# An antibody Fv against a MerR family regulator

The binder covers a surface of helices and adjoining loops, where nonpolar side chains lie among polar and charged ones. The target is a MerR family transcriptional regulator from Actinomycetes, possibly a single domain of it.

Target sequence: MAVASELTGVNPPMLRAYEAKGLITPHRTAGGTRRYSADDIADVNRISDLLDEGLNLAGVEAVLDLEEQNRALRAENDRLRKGPQTRDQDGDSDGDSDGD

Starting Fv: VH: QVQLPESGPRLVKPSETLSLTCSVSGESISNSELVWTWIRQHPGKGLEWIGNILSNGQTNYSPSLKTRLTISIDTSKNQFYLRLNSATAADTAVYYCARSYVYRIRKYYRYGGLDVWGQGTTVTVSS VL: DIVMTQSPLSLPVTPGEPASISCRSSQSLVDPLEFSFLDWYLQKPGQSPQLLIYLADLRDSGVPDRFSGSGSGTYFTLKISRVEAEDVGVYYCMQSLQTPPTFGQGTKVEIK

Here is the predicted structure of the unmutated complex.
């Protein structure tokens, strides 16, 4: 909590409010103590940037969701474009692009 | 553990100044994440917010008390103070000091809950 | 000033039974970030008030989970799922969105 607060400039009461709104989901130890990952810290910093752009928290949540969907779609597009086989730099093995 | 004992005269004559001290222990009054607050409770009635002070000396006062009210802070003594001029019987109450935290993100700033309270001190305004 | 109105003002309870207290504000307590600035306090007999719930529905540290807050805007509810003898006292809601912060009149909870 204190380290995450120092790294983000968002104080502990506000970090707890973000969690309650579902904007971050910090990992909990077996004892229930919050642990903030590097990804959580990046998310908090992104929230701050979006609020500075004039969004409210509902808008921030929508943008973060769309960014996640975009990353997932790009990753799936990359998988489909590469297919099950990567082309070799040897020119004579590169005959399959147009099917026969 | 944070404690906020209130102290000062328990009897005040009408037209005189009601003066109270809140002595903060277990926490620095200079902490900019905290706000120092006076609350009172009239006999048989509910709670009334009086005002607050930040570590930088900035104050906010209840509009109904503003013309008679001074809240001040002494960071070297770790204390903050209430002065209410021209006391009347209507100022008879239990007086609490309390701490609130803030919600802070860049320009966003809001007062949070009053999470630590003093034990309260009764002040009677009577001839 | 935002007026806070609690109901009921007196609430006799039987230990083990649920209890519910409502609080209505004269204006919305929602800020631009969509938080509701409504807190709940308990003042046990002979004690100072203590914070129970902040931002309408978040429990303060050490508050038992039988206490829950809900609501948004102008209407809020504090629920105690199973009342215990130690829960007696006066419950206050408070808005902190606008200066001056203002309290409800209090709800006295006592054992039947």
């Amino acid at each position: 909590m204190a380290v995450a607060s120092e790294l983000t400039g968002v104080n502990p009461p506000m970090l707890r409010a973000y969690e309650a709104k579902g904007l971050i989901t910090p990992h909990r130890t077996a004892g229930g103590t919050r642990r903030y990952s590097a990804d959580d810290i990046a998310d908090v910093n992104r929230i701050s940037d979006l609020l500075d752009e004039g969004l409210n928290l509902a808008g921030v949540e929508a943008v973060l969701d769309l960014e996640e969907q975009n990353r997932a779609l790009r990753a799936e597009n990359d998988r489909l474009r590469k297919g099950p086989q990567t082309r070799d730099q040897d020119g004579d093995s590169d005959g399959d692009s147009d099917g026969d | 553990q944070v404690q906020l004992p209130e102290s000062g005269p328990r009897l005040v004559k009408p037209s005189e100044t009601l003066s109270l001290t809140c002595s903060v222990s277990g926490e620095s009054i200079s902490n900019s994440e905290l706000v120092w607050t006076w609350i009172r409770q009239h006999p048989g009635k509910g709670l009334e917010w009086i005002g607050n002070i930040l570590s930088n000396g900035q104050t906010n006062y209840s509009p109904s008390l503003k013309t008679r009210l001074t809240i001040s802070i002494d960071t070297s003594k770790n204390q903050f103070y209430l002065r209410l001029n021209s006391a009347t019987a209507a100022d008879t109450a239990v007086y609490y000091c309390a701490r609130s935290y803030v919600y802070r993100i860049r320009k966003y700033y809001r007062y949070g809950g009053l999470d630590v309270w003093g034990q309260g001190t009764t002040v009677t305004v009577s001839s | 000033d935002i007026v806070m109105t609690q109901s009921p003002l007196s609430l006799p309870v039987t230990p083990g039974e649920p209890a519910s207290i409502s609080c209505r504000s004269s204006q919305s307590l929602v800020d631009p970030l969509e938080f509701s600035f409504l807190d709940w306090y308990l003042q046990k007999p002979g004690q100072s008030p203590q914070l129970l719930i902040y931002l309408a529905d978040l429990r303060d540290s050490g508050v038992p989970d039988r206490f829950s807050g809900s609501g948004s805007g102008t209407y809020f509810t504090l629920k105690i799922s199973r009342v215990e003898a130690e829960d007696v006292g006066v419950y206050y809601c408070m808005q902190s969105l606008q200066t001056p912060p203002t309290f409800g009149q209090g709800t006295k909870v006592e054992i039947k």

Binder residues carry H: (heavy chain) or L: (light chain), target residues have no prefix, and numbering is sequential along each chain. All structures and binding outcomes are a prediction model's assessment of the interface, not measurements. Each trial modifies the baseline, the best design so far. Replacements come in groups, so their individual effects remain inferences.

## CDR-H3 and the light-chain contacts

Trial 1 puts threonine in place of H:Tyr108, lysine in place of L:Leu33 and asparagine in place of L:Leu55, and underperforms in silico. The binder shifts, H:108 loses Met14, and L:33 leaves Leu51 for Gly54 and Asn56. Losing nonpolar packing is a plausible cost.

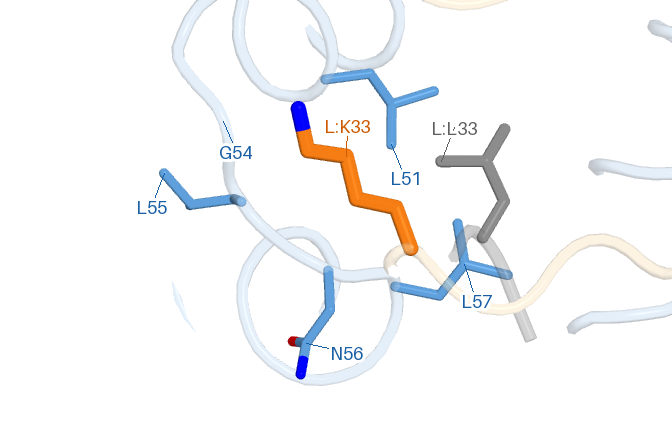
Lysine (orange) in place of L:Leu33 (gray), with target residues including Leu51, Gly54 and Asn56 in blue. Only one of the repeated predictions is pictured each time, with dashes for its possible hydrogen bonds; some don't hold up in repeat predictions, and the text doesn't count them.

Trial 2, with arginine in place of H:Tyr103, leucine in place of H:Ile105 and threonine in place of H:Arg106, is predicted to be deleterious. In a shifted pose, H:103 loses Pro13 and Met14, while H:105 moves onto Met14. Uncharged threonine cannot keep the salt bridges to Asp49 and Asp52, which may contribute.

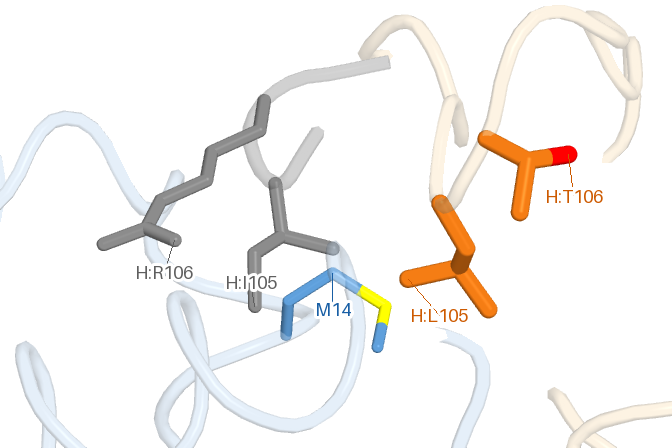
Leucine in place of H:Ile105 and threonine in place of H:Arg106, with Met14 and the old binder overlaid on the new pose.

In trial 3, methionine in place of L:Leu33, tyrosine in place of L:Phe35 and phenylalanine in place of L:Leu55 make binding less likely, by the model. Methionine keeps Leu51 and both new rings reach Ala17, but the heavy chain loses hydrogen bonds to Asn11. The added bulk may be what moves the binder.

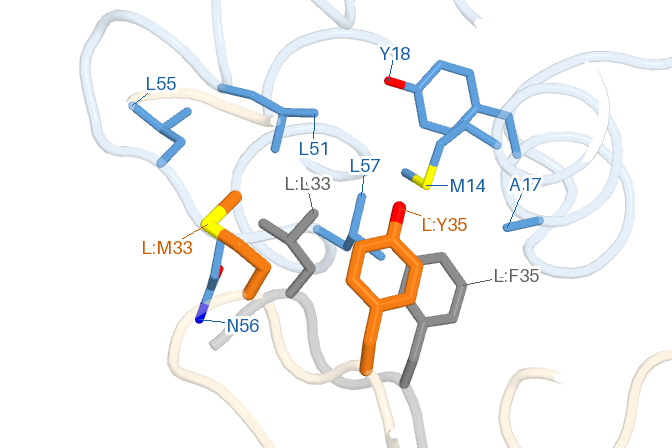
Tyrosine in place of L:Phe35 and methionine in place of L:Leu33, near Met14, Ala17, Leu51 and Leu57.

Trial 4 has aspartate in place of H:Glu33, asparagine in place of H:Tyr103 and phenylalanine in place of H:Arg106, and greatly underperforms in silico. The model cannot place it reliably. The old residues engage Asn11, Pro13, Met14, Asp49 and Asp52, so several anchors may be disturbed together.

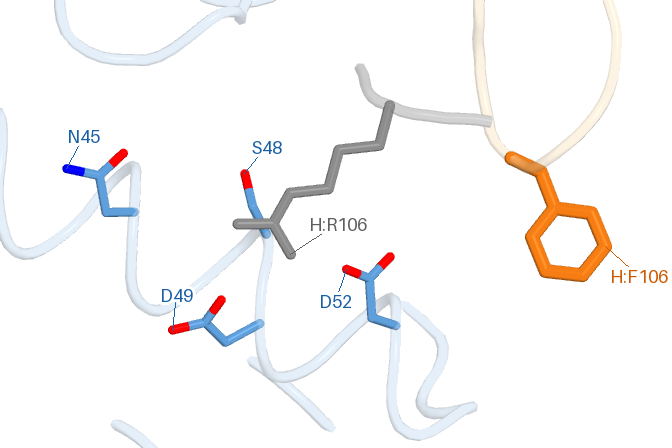
Phenylalanine in place of H:Arg106, overlaid on the earlier pose beside Ser48, Asp49 and Asp52.

## Around Asn11 and Met14

Trial 5, with leucine in place of H:Tyr101, alanine in place of H:Val102 and tryptophan in place of H:Arg104, is predicted to be deleterious. These positions keep their contacts with Pro13 or Asn11. Elsewhere, H:Glu33 trades its Asn11 hydrogen bond for a salt bridge to Arg16, and some packing against Ser48 and Asp52 disappears. No clear cause emerges.

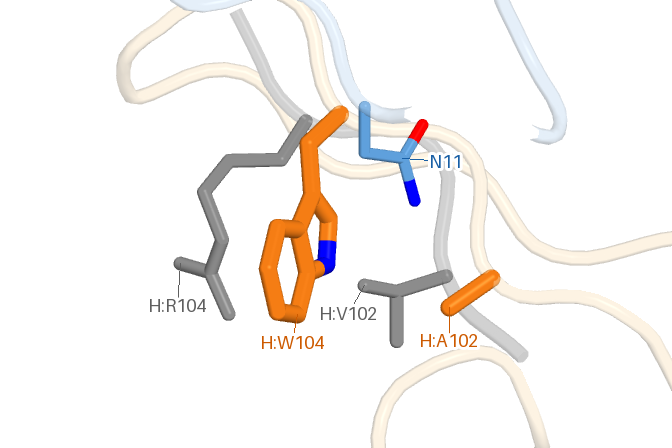
Tryptophan in place of H:Arg104 and alanine in place of H:Val102, beside Asn11.

With tyrosine in place of H:Val102, arginine in place of H:Tyr103 and serine in place of L:Phe35, trial 6 is far less likely to bind, by the model. Its pose is uncertain, but removing both rings from Met14 may strip away useful nonpolar cover.

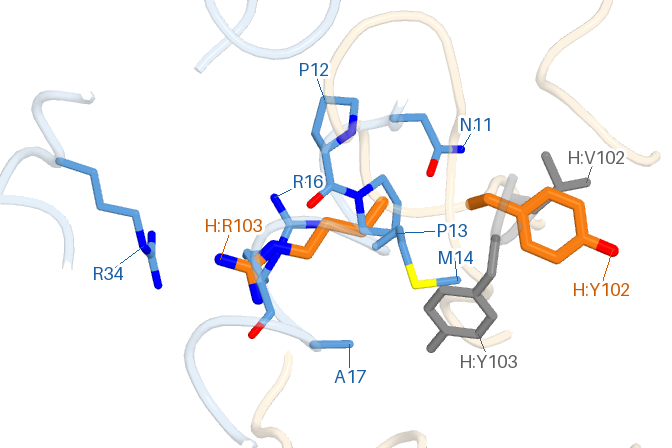
Arginine in place of H:Tyr103 and tyrosine in place of H:Val102, overlaid on the earlier pose near Asn11, Pro13 and Met14.

Trial 7 puts threonine in place of H:Glu33, leucine in place of L:Phe35 and phenylalanine in place of L:Tyr54, and underperforms in silico. As the binder moves, H:33 loses Asn11 and L:35 loses Lys21. New packing of framework residue L:Phe54 against Pro13 and Arg16 apparently does not compensate.

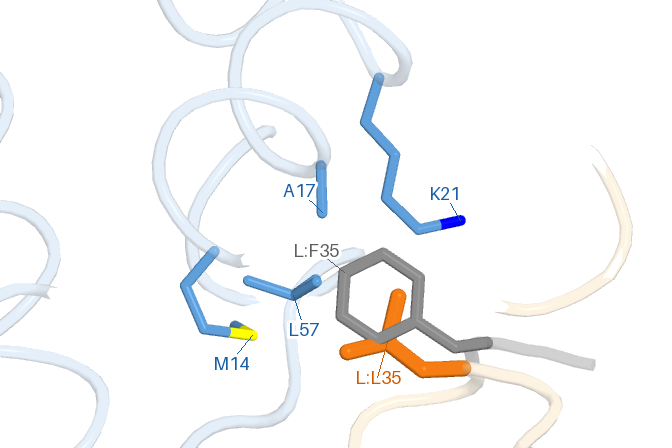
Leucine in place of L:Phe35, with Met14, Ala17, Lys21 and Leu57.

In trial 8, valine in place of H:Ile105 and leucine in place of both H:Arg106 and L:Tyr54 are together predicted to be deleterious. No dependable pose emerges, though losing the positive charge facing Asp49 and Asp52 is a possible reason.

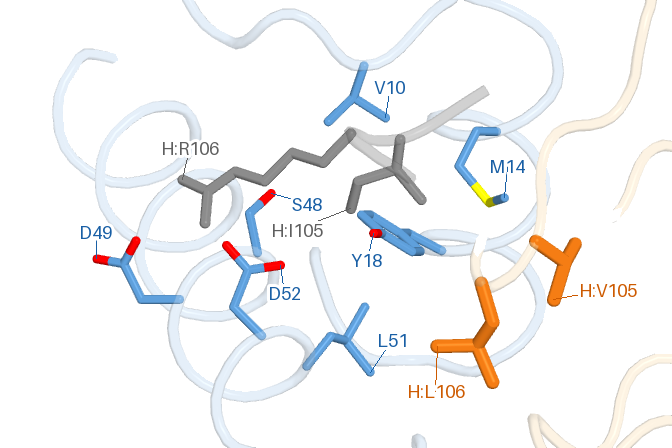
Leucine in place of H:Arg106 and valine in place of H:Ile105, overlaid on the earlier pose near Val10, Ser48, Asp49 and Asp52.

Trial 9 puts leucine in place of H:Glu33, histidine in place of H:Tyr103 and isoleucine in place of L:Phe35. It greatly outperforms in silico and becomes the baseline. Where glutamate offers a hydrogen bond to Asn11, leucine lies against Ser5, Gly9 and Asn11. Histidine keeps Met14 and hydrogen-bonds to Asn11, while isoleucine leaves Met14 and Leu57 to sit against Ala17 and Lys21.

The binder also reseats: H:Arg104 exchanges its hydrogen bonds to Asn11 for a salt bridge to Asp52, and H:Arg106 bonds to the Leu51 backbone. The gain may reflect this whole rearrangement.

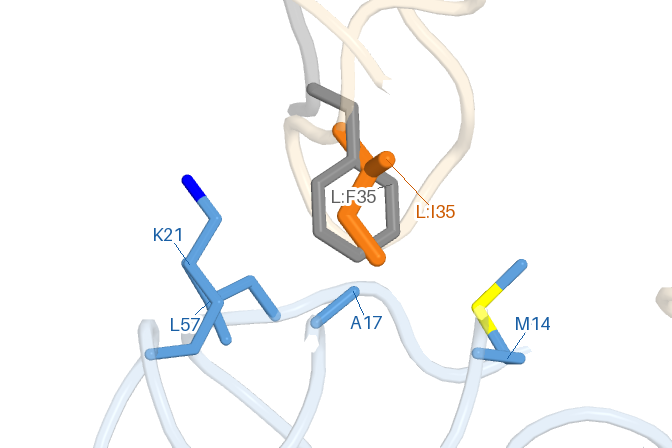
Isoleucine in place of L:Phe35, with Met14, Ala17, Lys21 and Leu57.

Trial 10, with valine in place of H:Leu33, leucine in place of H:Tyr101 and tryptophan in place of H:His103, is predicted to be strongly deleterious. H:33 loses Ser5 and Gly9, and H:101 loses Pro12, suggesting that reach matters. Tryptophan touches Pro13 and Met14 but lacks histidine's bond to Asn11.

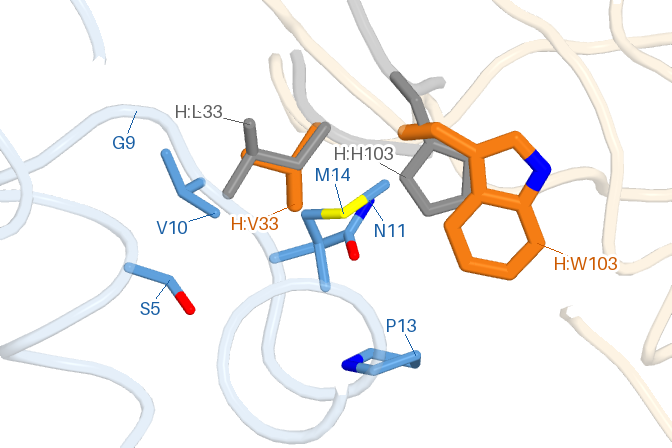
Valine in place of H:Leu33 and tryptophan in place of H:His103, near Ser5, Gly9, Asn11 and Met14.

## Asp52 and the Pro13 helix

With lysine in place of H:Arg106, isoleucine in place of H:Gly112 and phenylalanine in place of L:Leu97, trial 11 is more likely to bind, by the model, and becomes the baseline. Isoleucine covers Pro13 and Met14, where glycine makes no lasting contact. That nonpolar packing may outweigh the loss of H:106's hydrogen bonds to the target backbone and of H:Arg104's salt bridge. Lysine rests against Asp52, and L:97 stays unengaged.

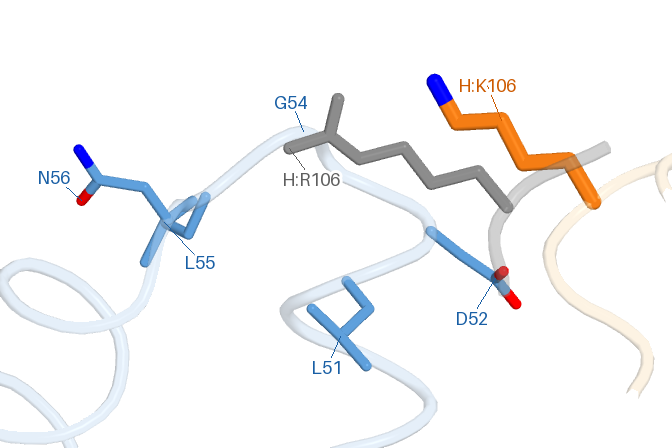
Lysine in place of H:Arg106, near Leu51, Asp52, Gly54 and Leu55.

Trial 12 has arginine in place of H:Val102, glycine in place of L:Glu34 and tyrosine in place of L:Leu55, and greatly underperforms in silico. Its placement is unresolved. Glycine removes a side chain that touches Leu57, and the larger residues might crowd the region from Asn11 to Ala17.

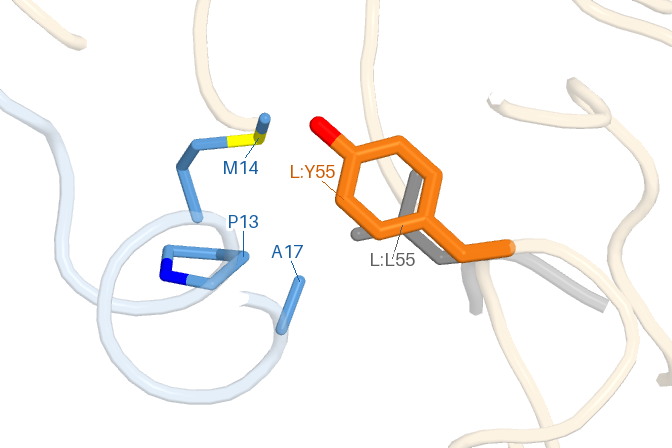
Tyrosine in place of L:Leu55, with Pro13, Met14 and Ala17.

## CDR-L1 and the Tyr18 pocket

Trial 13, with leucine in place of H:Tyr101, alanine in place of L:Leu33 and valine in place of L:Leu58, is predicted to be strongly deleterious. In the baseline, L:Leu33 occupies a hydrophobic pocket of Tyr18, Leu23, Leu51, Leu57 and Val60, whereas alanine reaches only Leu51. H:101 loses Pro12, and L:58 loses Arg16 and Ala17. The smaller side chains probably leave the interface underpacked.

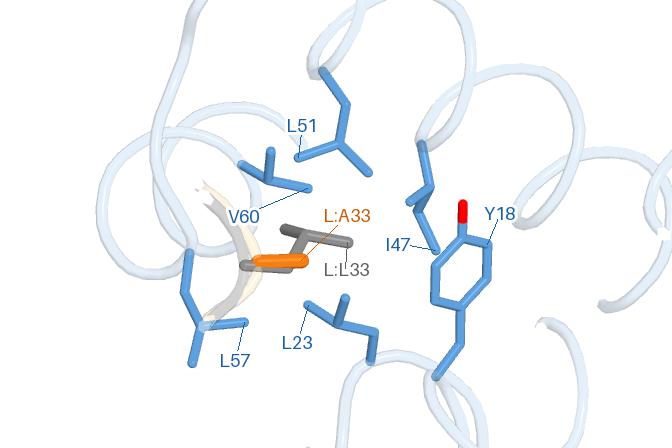
Alanine in place of L:Leu33, with Tyr18, Leu23, Leu51, Leu57 and Val60.

In trial 14, phenylalanine in place of both H:Tyr101 and L:Leu33, with asparagine in place of H:His103, makes binding less likely, by the model. These positions keep their partners, and L:33 adds Lys21. Nearby, L:Ile35 trades Ala17 for Met14 and L:Phe37 loses Met14, but the contacts do not clearly explain the result.

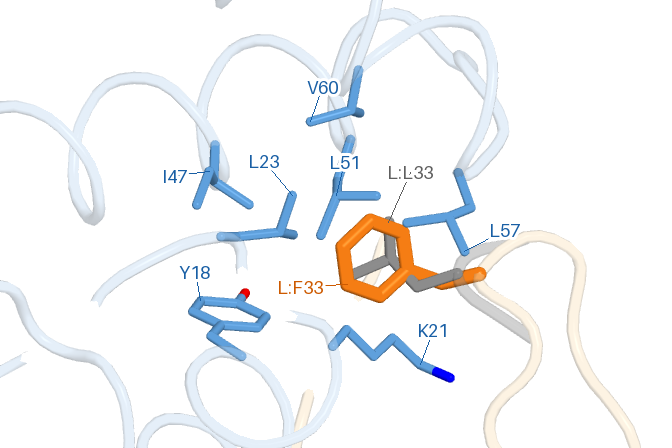
Phenylalanine in place of L:Leu33, near Tyr18, Lys21, Leu51 and Leu57.

## CDR-L2 and the interface margins

Trial 15 puts aspartate in place of H:Lys107, glycine in place of H:Tyr108 and phenylalanine in place of L:Leu58. It is predicted to be beneficial and becomes the baseline. The broader ring keeps Arg16 and Ala17 and adds Ala20, a plausible source of the gain. Neither heavy-chain position holds a contact before or after, though either could influence loop shape.

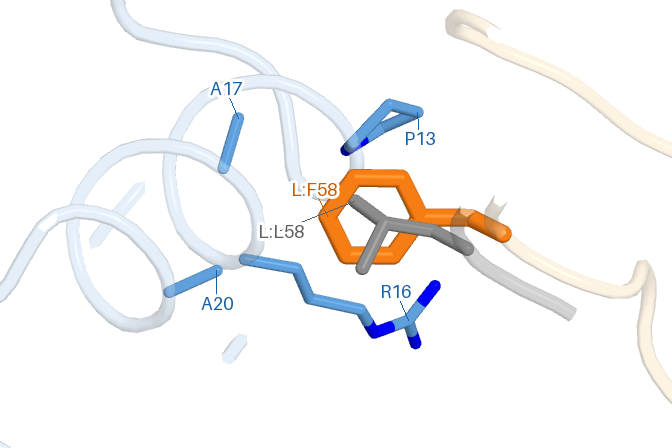
Phenylalanine in place of L:Leu58, with Pro13, Arg16, Ala17 and Ala20.

Trial 16, with valine in place of H:Ile29, phenylalanine in place of H:Tyr111 and glutamate in place of L:Val30, is predicted to be roughly neutral, so the baseline stands. None of these positions steadily engages the target in either form, which may explain the result, although H:Leu33 loses touch with Asn11.

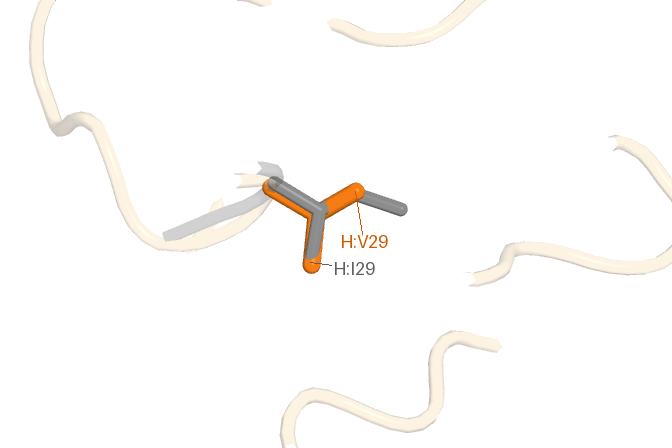
Valine in place of H:Ile29, with no target residue near enough to draw.

## The whole interface

The best design comes from trial 15 and carries the replacements of trials 9, 11 and 15. It has a confidently predicted interface and greatly outperforms the starting Fv in silico.

Final Fv: VH: QVQLPESGPRLVKPSETLSLTCSVSGESISNSLLVWTWIRQHPGKGLEWIGNILSNGQTNYSPSLKTRLTISIDTSKNQFYLRLNSATAADTAVYYCARSYVHRIKDGYRYIGLDVWGQGTTVTVSS VL: DIVMTQSPLSLPVTPGEPASISCRSSQSLVDPLEISFLDWYLQKPGQSPQLLIYLADFRDSGVPDRFSGSGSGTYFTLKISRVEAEDVGVYYCMQSFQTPPTFGQGTKVEIK

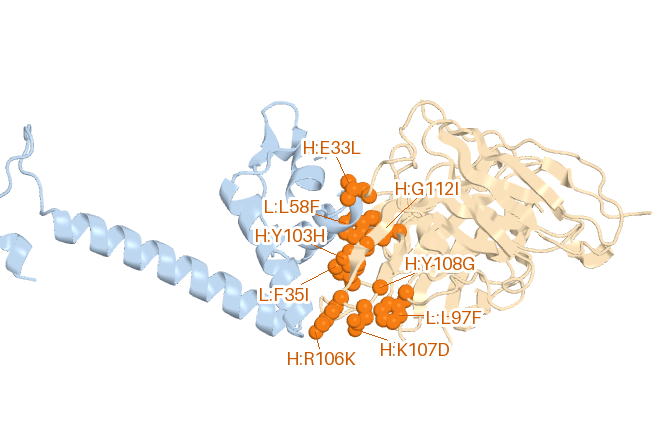
The final complex, with the target pale blue, the binder pale orange and side chains that differ from the start as orange spheres.

The predictions favor broad, largely nonpolar coverage from Asn11 to Ala20, although no replacement is tested alone. On the heavy chain, they favor leucine at H:33 against Ser5, Gly9 and Asn11, tyrosine at H:101 across Asn11 to Pro13, histidine at H:103 on Met14, and isoleucine at H:112 over Pro13 and Met14. H:Val102 supplies a backbone hydrogen bond to Asn11, and a long, basic side chain suits H:106 near Asp52.

On the light chain, they favor leucine at L:33 in the Tyr18 pocket, flanked by backbone hydrogen bonds from L:Pro32 to Leu57 and from L:Glu34 to Lys21. Isoleucine at L:35 and phenylalanine at L:58 cover the helix around Ala17, while L:Tyr54 hydrogen-bonds to Arg16.

The underperforming combinations argue against shortening H:Leu33, H:Tyr101 or L:58, replacing L:Leu33 or L:Leu55, removing the charge at H:106, and putting bulky residues at H:102. Similar chemistry is no guarantee: leucine at L:35 and phenylalanine at L:33 both appear in designs predicted to be less likely to bind.